A histidine on a β-strand, followed by two loop serines and a tyrosine, marks the binding site on the HTH LytTR-type domain-containing protein of Blautia argi. The site also takes in a nonpolar stretch of strand and a run of basic residues on a helix. The starting design is a helical minibinder of 88 residues.

Target sequence: MKWIETYQRKTLISTINGKYISGTTMKEHIERLHNSGFVQVHSSYIVNLEYIRNITGNTITLRDGEIIPISKKRKREFLNTIEQFYNTKIVSL

Starting binder sequence: SRELKILRFAAKVIENVAYAVEDGAEDADEQLEDLLDFLDEIIETIKPDGEFERAVRGLAAARNPREILRELPRVRRALMRLIEEAAQ

Co-folded model of the target and the binder:
């Protein structure tokens, strides 16, 4: 599973094998994925940390080239999570 | 191009915000806030014409669901023009 996004009035689960529409809410998805390497970067997006290719300014680029903005209010917690998960350099400010 | 992907992402989120507002979703305010923050980022980085910025300010000034739903199409129309320009 690569990411989950808001899709009209439902959610869309993007996987290696395709995309699947779900009636499960974003809130329910994030509660279920707690501590499983997923993070909500935007009100409309939950992403797999292993699928992030890079972080540029206020956006992330996924391994397939998708570009997703990081919510302003979520950015600090997101960057802290990334740092702990990968032991990687955060893109310099 | 990166610009096209950013602009197309904004267009998708506008539709999601409209659905959330129409349905009275619990996170509708958060979705709108995230959208406005991202639209401000577009203004700062892409520096679009004044029409886009005026539409964004109109959405930011909206005080209730009816006004939000009135302003979202204006932002979307201005955004679609930017997408057309970037695709040329």
């Amino acid at each position: 599973m690569k990411w989950i996004e808001t899709y009209q009035r439902k959610t869309l689960i993007s996987t290696i094998n395709g995309k699947y529409i779900s009636g499960t809410t974003m809130k329910e998805h994030i509660e279920r994925l707690h501590n499983s390497g997923f993070v909500q970067v935007h009100s409309s997006y939950i992403v797999n940390l292993e699928y992030i290719r890079n972080i540029t300014g206020n956006t992330i680029t996924l391994r397939d080239g998708e570009i997703i903005p990081i919510s302003k209010k979520r950015k600090r917690e997101f960057l802290n999570t990334i740092e702990q998960f990968y032991n990687t350099k955060i893109v310099s400010l | 191009s990166r610009e096209l992907k950013i602009l197309r992402f904004a267009a998708k989120v506008i539709e999601n915000v409209a659905y959330a507002v129409e349905d009275g979703a619990e996170d509708a305010d958060e979705q709108l806030e995230d959208l406005l923050d991202f639209l401000d980022e577009i203004i700062e980085t892409i520096k679009p014409d004044g029409e886009f910025e005026r539409a964004v300010r109109g959405l930011a000034a909206a005080r209730n669901p009816r006004e939000i739903l009135r302003e979202l199409p204006r932002v979307r129309r201005a955004l679609m023009r930017l997408i057309e320009e970037a695709a040329q």

All structures and outcomes described here come from computation, and none has been measured in an experiment. Each trial alters the best design so far, called the template, and is compared with it.

Trial 1 makes the change Q31F on binder helix 2, where Gln31 only grazes target Ser43 and Ser44. The predicted effect is a looser hold on the target. Phe31 rests against target Thr6 and Ser43, while binder Asn16 trades its packing on Thr6 for a hydrogen bond and loses its bond to the backbone of target Gln8. The ring may disturb its surroundings more than its own contacts repay.

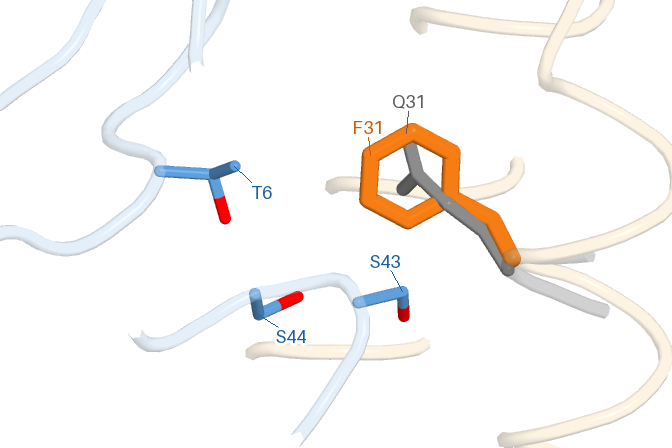
Q31F beside target Thr6, Ser43 and Ser44, with the old side chain gray, the new one orange and target residues blue. Throughout, dashed lines are the polar contacts of just the one model drawn; the discussion ignores those that don't recur across predictions.

Trial 2, R2N, replaces a helix 1 arginine that hydrogen-bonds to target Thr59 and lies against Ile67. The variant shows reduced binding in the model. Asn2 keeps the Ile67 contact but not the hydrogen bond, probably because it is too short to reach.

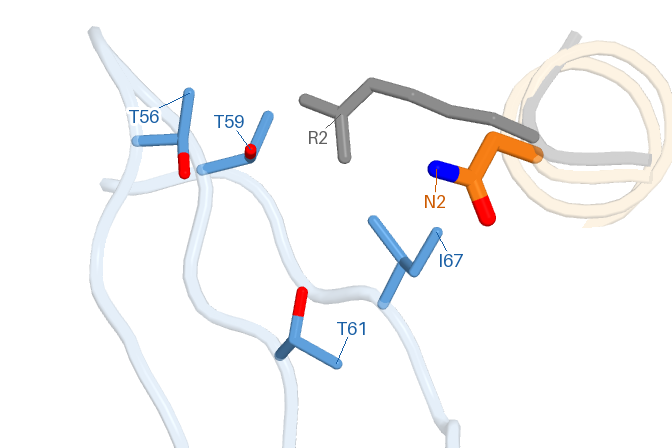
R2N with target Thr56, Thr59, Thr61 and Ile67.

Trial 3 combines F9I/V13Y/D23E on helix 1. Phe9 sits against target Tyr45, Ile68 and Pro69, Val13 touches His42, and Asp23 forms a salt bridge with target Arg9. Here the changes sharply lower predicted binding. Ile9 meets only Ile67 and Pro69, Tyr13 spreads over His42, Tyr45 and Pro69, and Glu23 retains the bridge. The redistributed bulk may fit poorly, though no single change can be blamed.

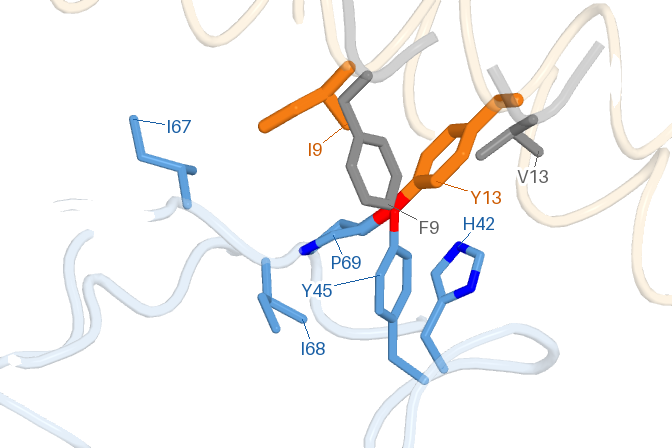
F9I and V13Y with target His42, Tyr45, Ile67, Ile68 and Pro69.

Trial 4, E30D, shortens a helix 2 glutamate that touches target Ser43 and pairs with Arg74. The mutant is expected to bind more avidly than the template. Asp30 bridges to target Lys73 as well as Arg74, and binder Asp34 gains a salt bridge to Arg74. The shorter side chain seems to place its charge better against this basic patch. E30D is carried forward in the new template.

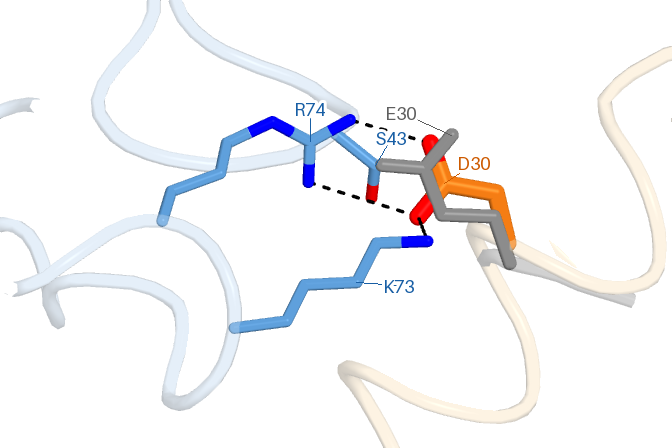
E30D with target Ser43, Lys73 and Arg74.

Trial 5, E84A, removes a helix 4 glutamate that has no lasting contact with the target. Adding it should make predicted binding about the same. Ala84 is likewise out of contact, which presumably explains the indifference, and the change is not kept.

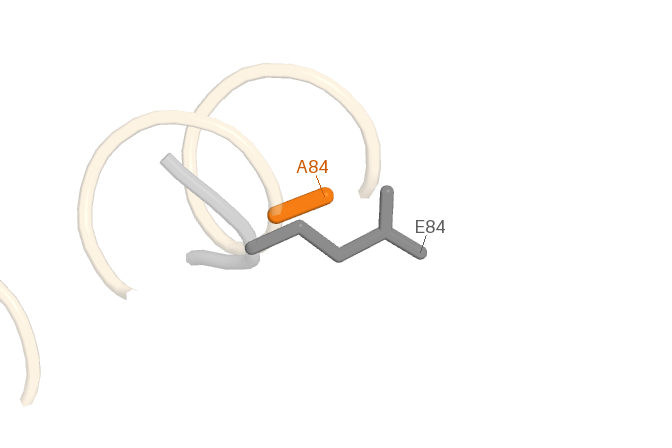
E84A, with no target residue near enough to be drawn.

Trial 6 introduces R2L/F9M/E33D. In the template, Arg2 engages target Thr59 and Ile67, Phe9 nestles among His42, Tyr45, Ile68 and Pro69, and Glu33 on helix 2 pairs with target Lys73. The modelled hold becomes far looser. Leu2 cannot bond to Thr59, Met9 leaves His42 and Tyr45 for Ile67, and Asp33 loses Lys73. Any of these losses could contribute, and the shortening that adds a salt bridge at position 30 appears to remove one at 33.

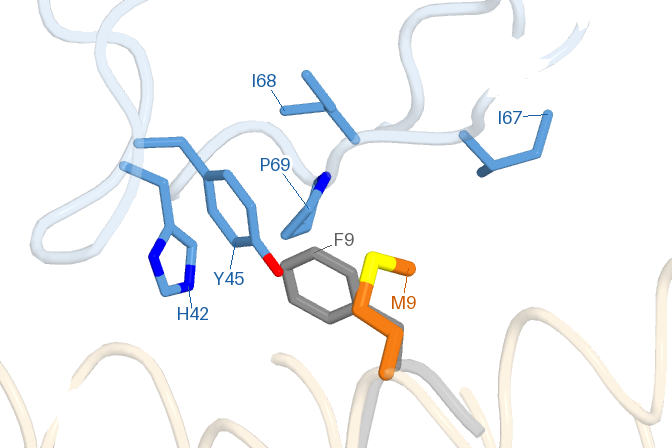
F9M with target His42, Tyr45, Ile67, Ile68 and Pro69.

Trial 7 is K5R/N16H/E41R. On helix 1, Lys5 bonds to the backbone of target Gly65 and leans on Ile67, and Asn16 touches Thr6. On helix 2, Glu41 bonds to target Asn58. The variant shows greatly reduced computed binding. His16 and Arg41 both find hydrogen bonds, but Arg5 loses Gly65, and binder Arg2 and Phe9 come away from Ile67 and Ile68, respectively. Poorer seating along that target strand may outweigh the new bonds.

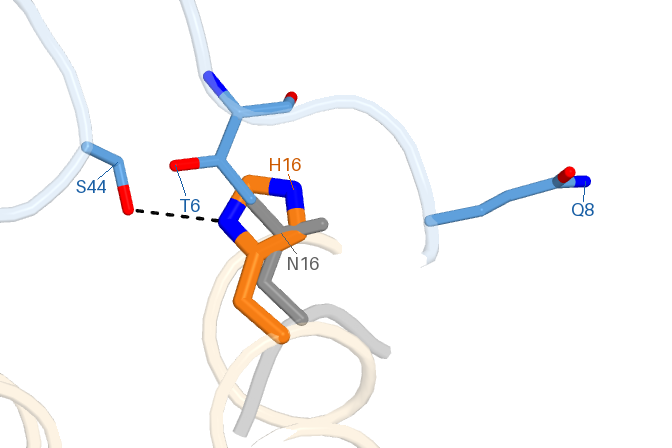
N16H with target Thr6, Gln8 and Ser44.

Trial 8 alters helix 2 with Q31M/E33K/D34S. Gln31 brushes target Ser43 and Ser44, and Glu33 pairs with Lys73. Binder Asp34 lies against target His42, hydrogen-bonds to Ser71 and to the backbone and side chain of Ser43, and bridges to Arg74. Here predicted binding falls steeply. The binder cannot be placed reliably, so no new contacts can be read. Removing acids and adding a lysine opposite a basic patch is a plausible cause.

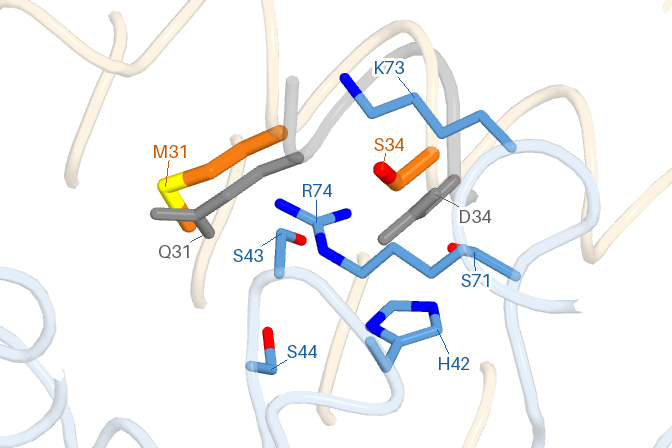
D34S and Q31M with target His42, Ser43, Ser44, Ser71, Lys73 and Arg74.

Trial 9 repeats Q31F with Asp30 now in place and Gln31 still skimming target Ser43 and Ser44. The mutant is predicted to bind less avidly than the template. Phe31 covers target Thr6, Ser43 and Ser44, and binder Asn16 gains a bond to Thr6. The contacts do not explain this result, which also casts doubt on disturbance of Asn16 as the reason in trial 1.

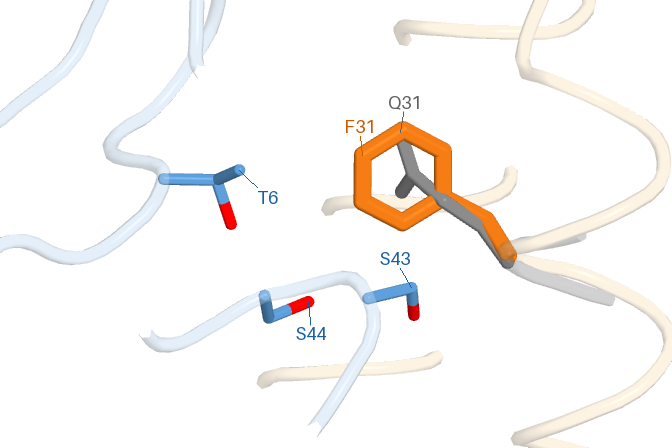
Q31F with target Thr6, Ser43 and Ser44.

Trial 10, D30Y, exchanges the aspartate that bridges to target Lys73 and Arg74 for an aromatic residue. Adding it is expected to make binding much weaker. Tyr30 lies along Ser43 and Arg74 and hydrogen-bonds to the latter, but the salt bridges vanish, and binder Asp34 loses His42 and Arg74. Added surface apparently cannot stand in for negative charge here.

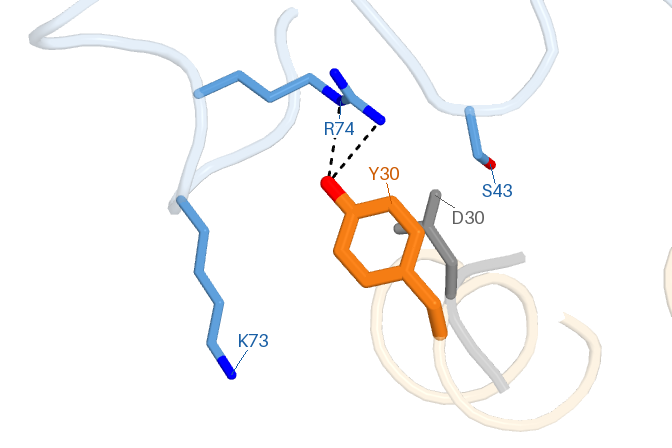
D30Y with target Ser43, Lys73 and Arg74.

Trial 11, F9Y, adds a hydroxyl to the ring lodged among target His42, Tyr45, Ile68 and Pro69. The computed effect is a far looser hold. Tyr9 keeps only Tyr45 and Pro69, while binder Lys12 loses its bond to Tyr45 and binder Val13 parts from His42. A rigid ring may be unable to accommodate the hydroxyl without shifting itself and its neighbours.

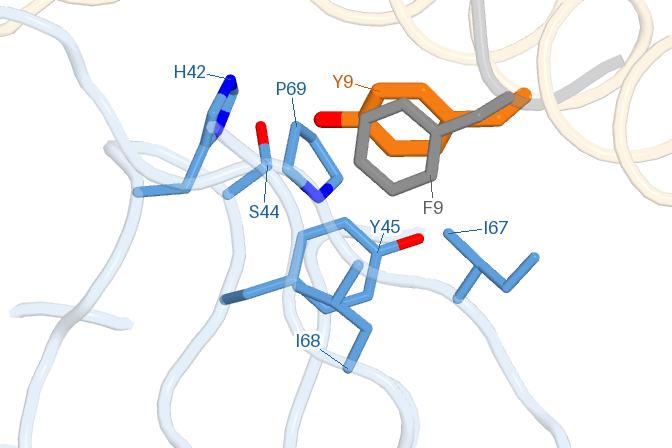
F9Y with target His42, Ser44, Tyr45, Ile67, Ile68 and Pro69.

Trial 12, K12Q, neutralizes a helix 1 lysine that pairs with target Glu5 and hydrogen-bonds to Tyr45. The variant shows reduced predicted binding. Gln12 makes no persistent contact, suggesting that Glu5 benefits from a positive partner.

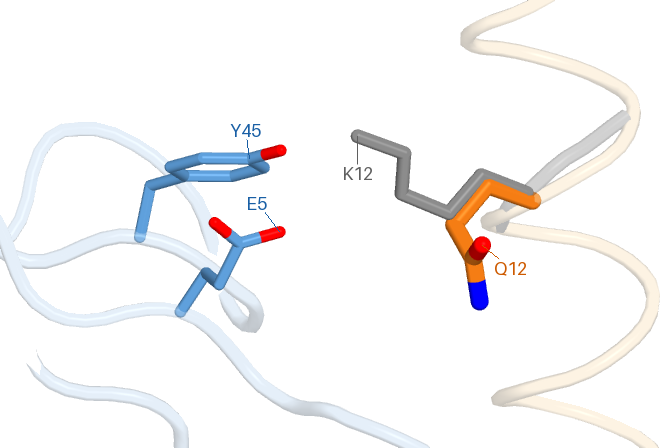
K12Q with target Glu5 and Tyr45.

Trial 13 brings together K5F/Y19F/D34H. Lys5 contacts target Gly65 and Ile67, Tyr19 on helix 1 rests on the target loop residues Gln8 and Arg9, and Asp34 links His42, Ser43, Ser71 and Arg74. Here the changes lower modelled binding drastically, and no trustworthy arrangement of the complex emerges. Replacement of Asp34 is shared with trial 8 and is therefore a suspect, although neither trial isolates it.

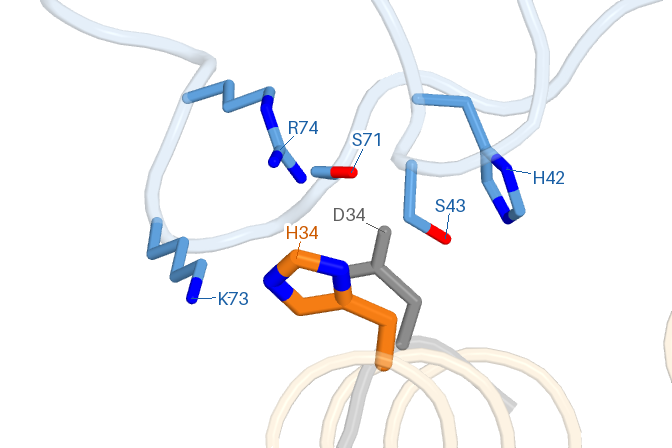
D34H, with the variant laid onto the earlier design's pose, beside target His42, Ser43, Ser71, Lys73 and Arg74.

Trial 14, D30Q, puts a neutral amide in place of the carboxylate paired with target Lys73 and Arg74. The mutant is expected to bind far less avidly than the template. Gln30 hardly reaches either residue, and binder Asp34 loses its hydrogen bond to Ser71 and its bridge to Arg74. Together with D30Y, this suggests that position 30 needs its charge and also supports the contacts one helical turn away.

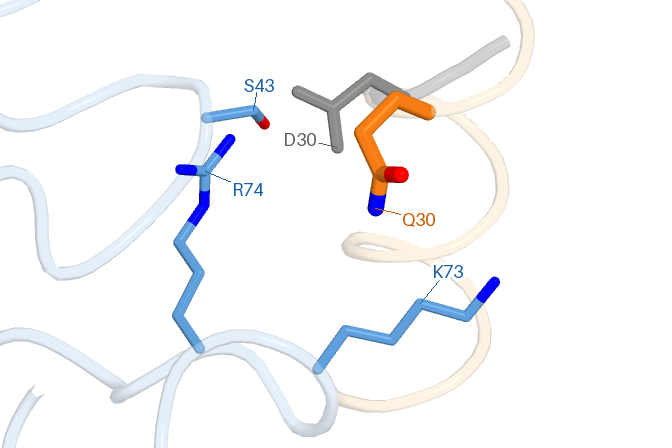
D30Q with target Ser43, Lys73 and Arg74.

Trial 15 applies F9P/Y19F/D23N. Phe9 contacts target His42, Tyr45, Ile68 and Pro69, Tyr19 covers target Gln8 and Arg9, and Asp23 pairs with that arginine. Adding these changes is predicted to weaken binding. Pro9 only skims Tyr45 and Ile67, Phe19 loses Gln8, and neither Asn23 nor binder Glu22 bridges to target Arg9. Helix 1 probably grips less well, and proline may strain it, but the contacts do not explain why the loss is smaller than with F9Y.

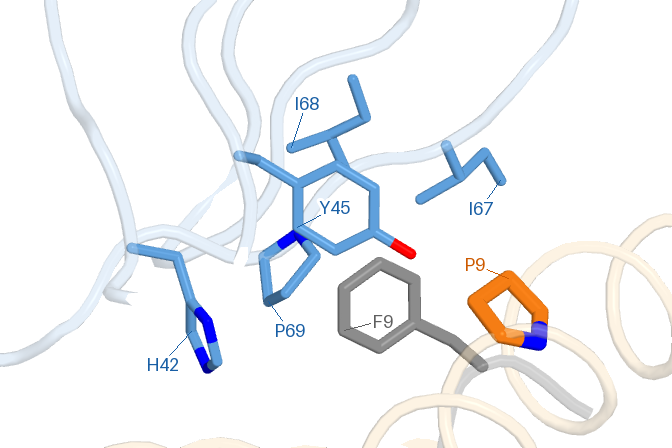
F9P with target His42, Tyr45, Ile67, Ile68 and Pro69.

Trial 16 applies F9R/Q31F/R63K. Phe9 again contacts target His42, Tyr45, Ile68 and Pro69, Gln31 grazes Ser43 and Ser44, and Arg63 sits in a binder loop with no stable target contact. The predicted effect is a tighter hold. Binder Arg9 lies along Tyr45, Ile68 and Pro69, forms salt bridges with target Glu5 and Glu66, and hydrogen-bonds to Tyr45 and the Ile67 backbone. Binder Lys12 gives up Glu5 and Tyr45, Phe31 meets target Thr6 and Ser43, and Lys63 stays out of contact.

Arginine offers a nonpolar stem for packing and a charged tip for the nearby acids. Since Q31F alone is unfavorable, F9R is the likeliest contributor, but no variant isolates it. All three changes enter the template.

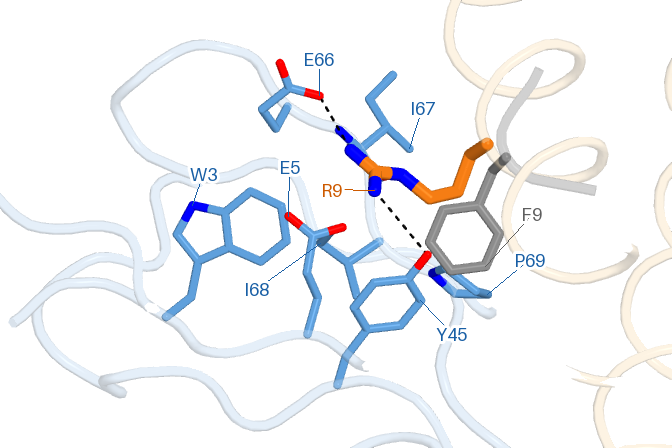
F9R with target Trp3, Glu5, Tyr45, Glu66, Ile67, Ile68 and Pro69.

Trial 17 is E22Y/F31M/D34N. Glu22 on helix 1 pairs with target Arg9, Phe31 touches Thr6 and Ser43, and Asp34 engages His42, Ser43, Ser71 and Arg74. The variant shows much reduced binding in the model. Tyr22 and Met31 make only glancing contacts, while Asn34 stays against His42 and Ser71 without the hydrogen bonds or salt bridge. Asparagine is close to aspartate in size, so those bonds seem to require the carboxylate, although the other changes may share in the decline.

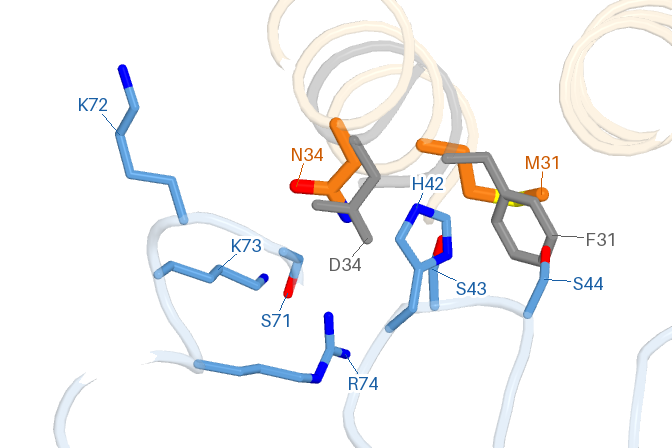
D34N and F31M with target His42, Ser43, Ser44, Ser71, Lys72, Lys73 and Arg74.

Trial 18 combines Y19K/D30H/F31A. Tyr19 rests on target Gln8 and Arg9, Asp30 bridges to Lys73 and Arg74, and Phe31 lies on Thr6 and Ser43. Here predicted binding drops heavily. Lys19 brings a positive charge close to target Arg9, His30 holds no target residue, and Ala31 scarcely reaches Ser43. Repulsion, lost salt bridges and lost packing probably act together.

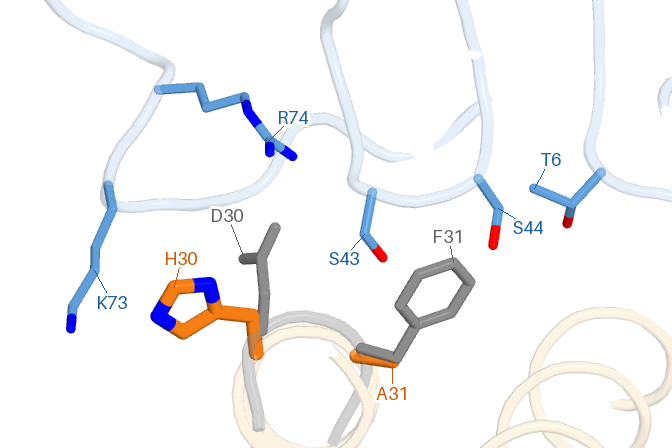
D30H and F31A with target Thr6, Ser43, Ser44, Lys73 and Arg74.

The best design overall is the template from trial 16, which carries F9R/E30D/Q31F/R63K. It is predicted to bind far better than the starting design, and its interface is modelled with confidence.

Final binder sequence: SRELKILRRAAKVIENVAYAVEDGAEDADDFLEDLLDFLDEIIETIKPDGEFERAVRGLAAAKNPREILRELPRVRRALMRLIEEAAQ

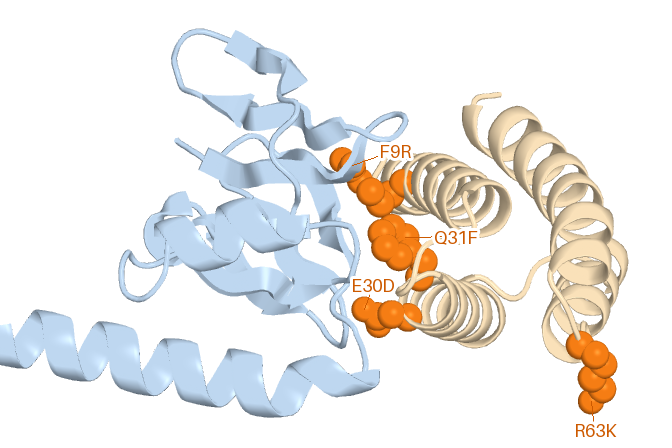
The whole final complex, with the target pale blue, the binder pale orange and the side chains that differ from the start as orange spheres.

The predictions favor a binder whose helix 2 presents acids to the target's basic patch. Aspartate is the best residue tried at position 30, facing target Lys73 and Arg74, where glutamate does less well and tyrosine or glutamine far less well. Binder Asp34 ties that patch to target His42, Ser43 and Ser71, and Glu33 reaches Lys73. Every variant replacing either of these acids fares much worse, though always in company with other changes.

On helix 1, the predictions favor a long hydrogen-bond donor at position 2 for target Thr59, and a positive partner for target Glu5, supplied by binder Lys12 or Arg9. Position 9 appears to need a side chain that fits against target Tyr45, Ile68 and Pro69, as phenylalanine does, and as arginine does while also reaching Glu5 and Glu66. The best design also retains Lys5 against the target strand, and Tyr19, Glu22 and Asp23 around target Arg9.

They argue against tyrosine at binder position 9 and, less directly, against isoleucine, methionine or proline there and against lysines facing the target's basic residues. Extra contact is not enough to recommend a change, since Phe31 adds packing yet lowers predicted binding when introduced alone.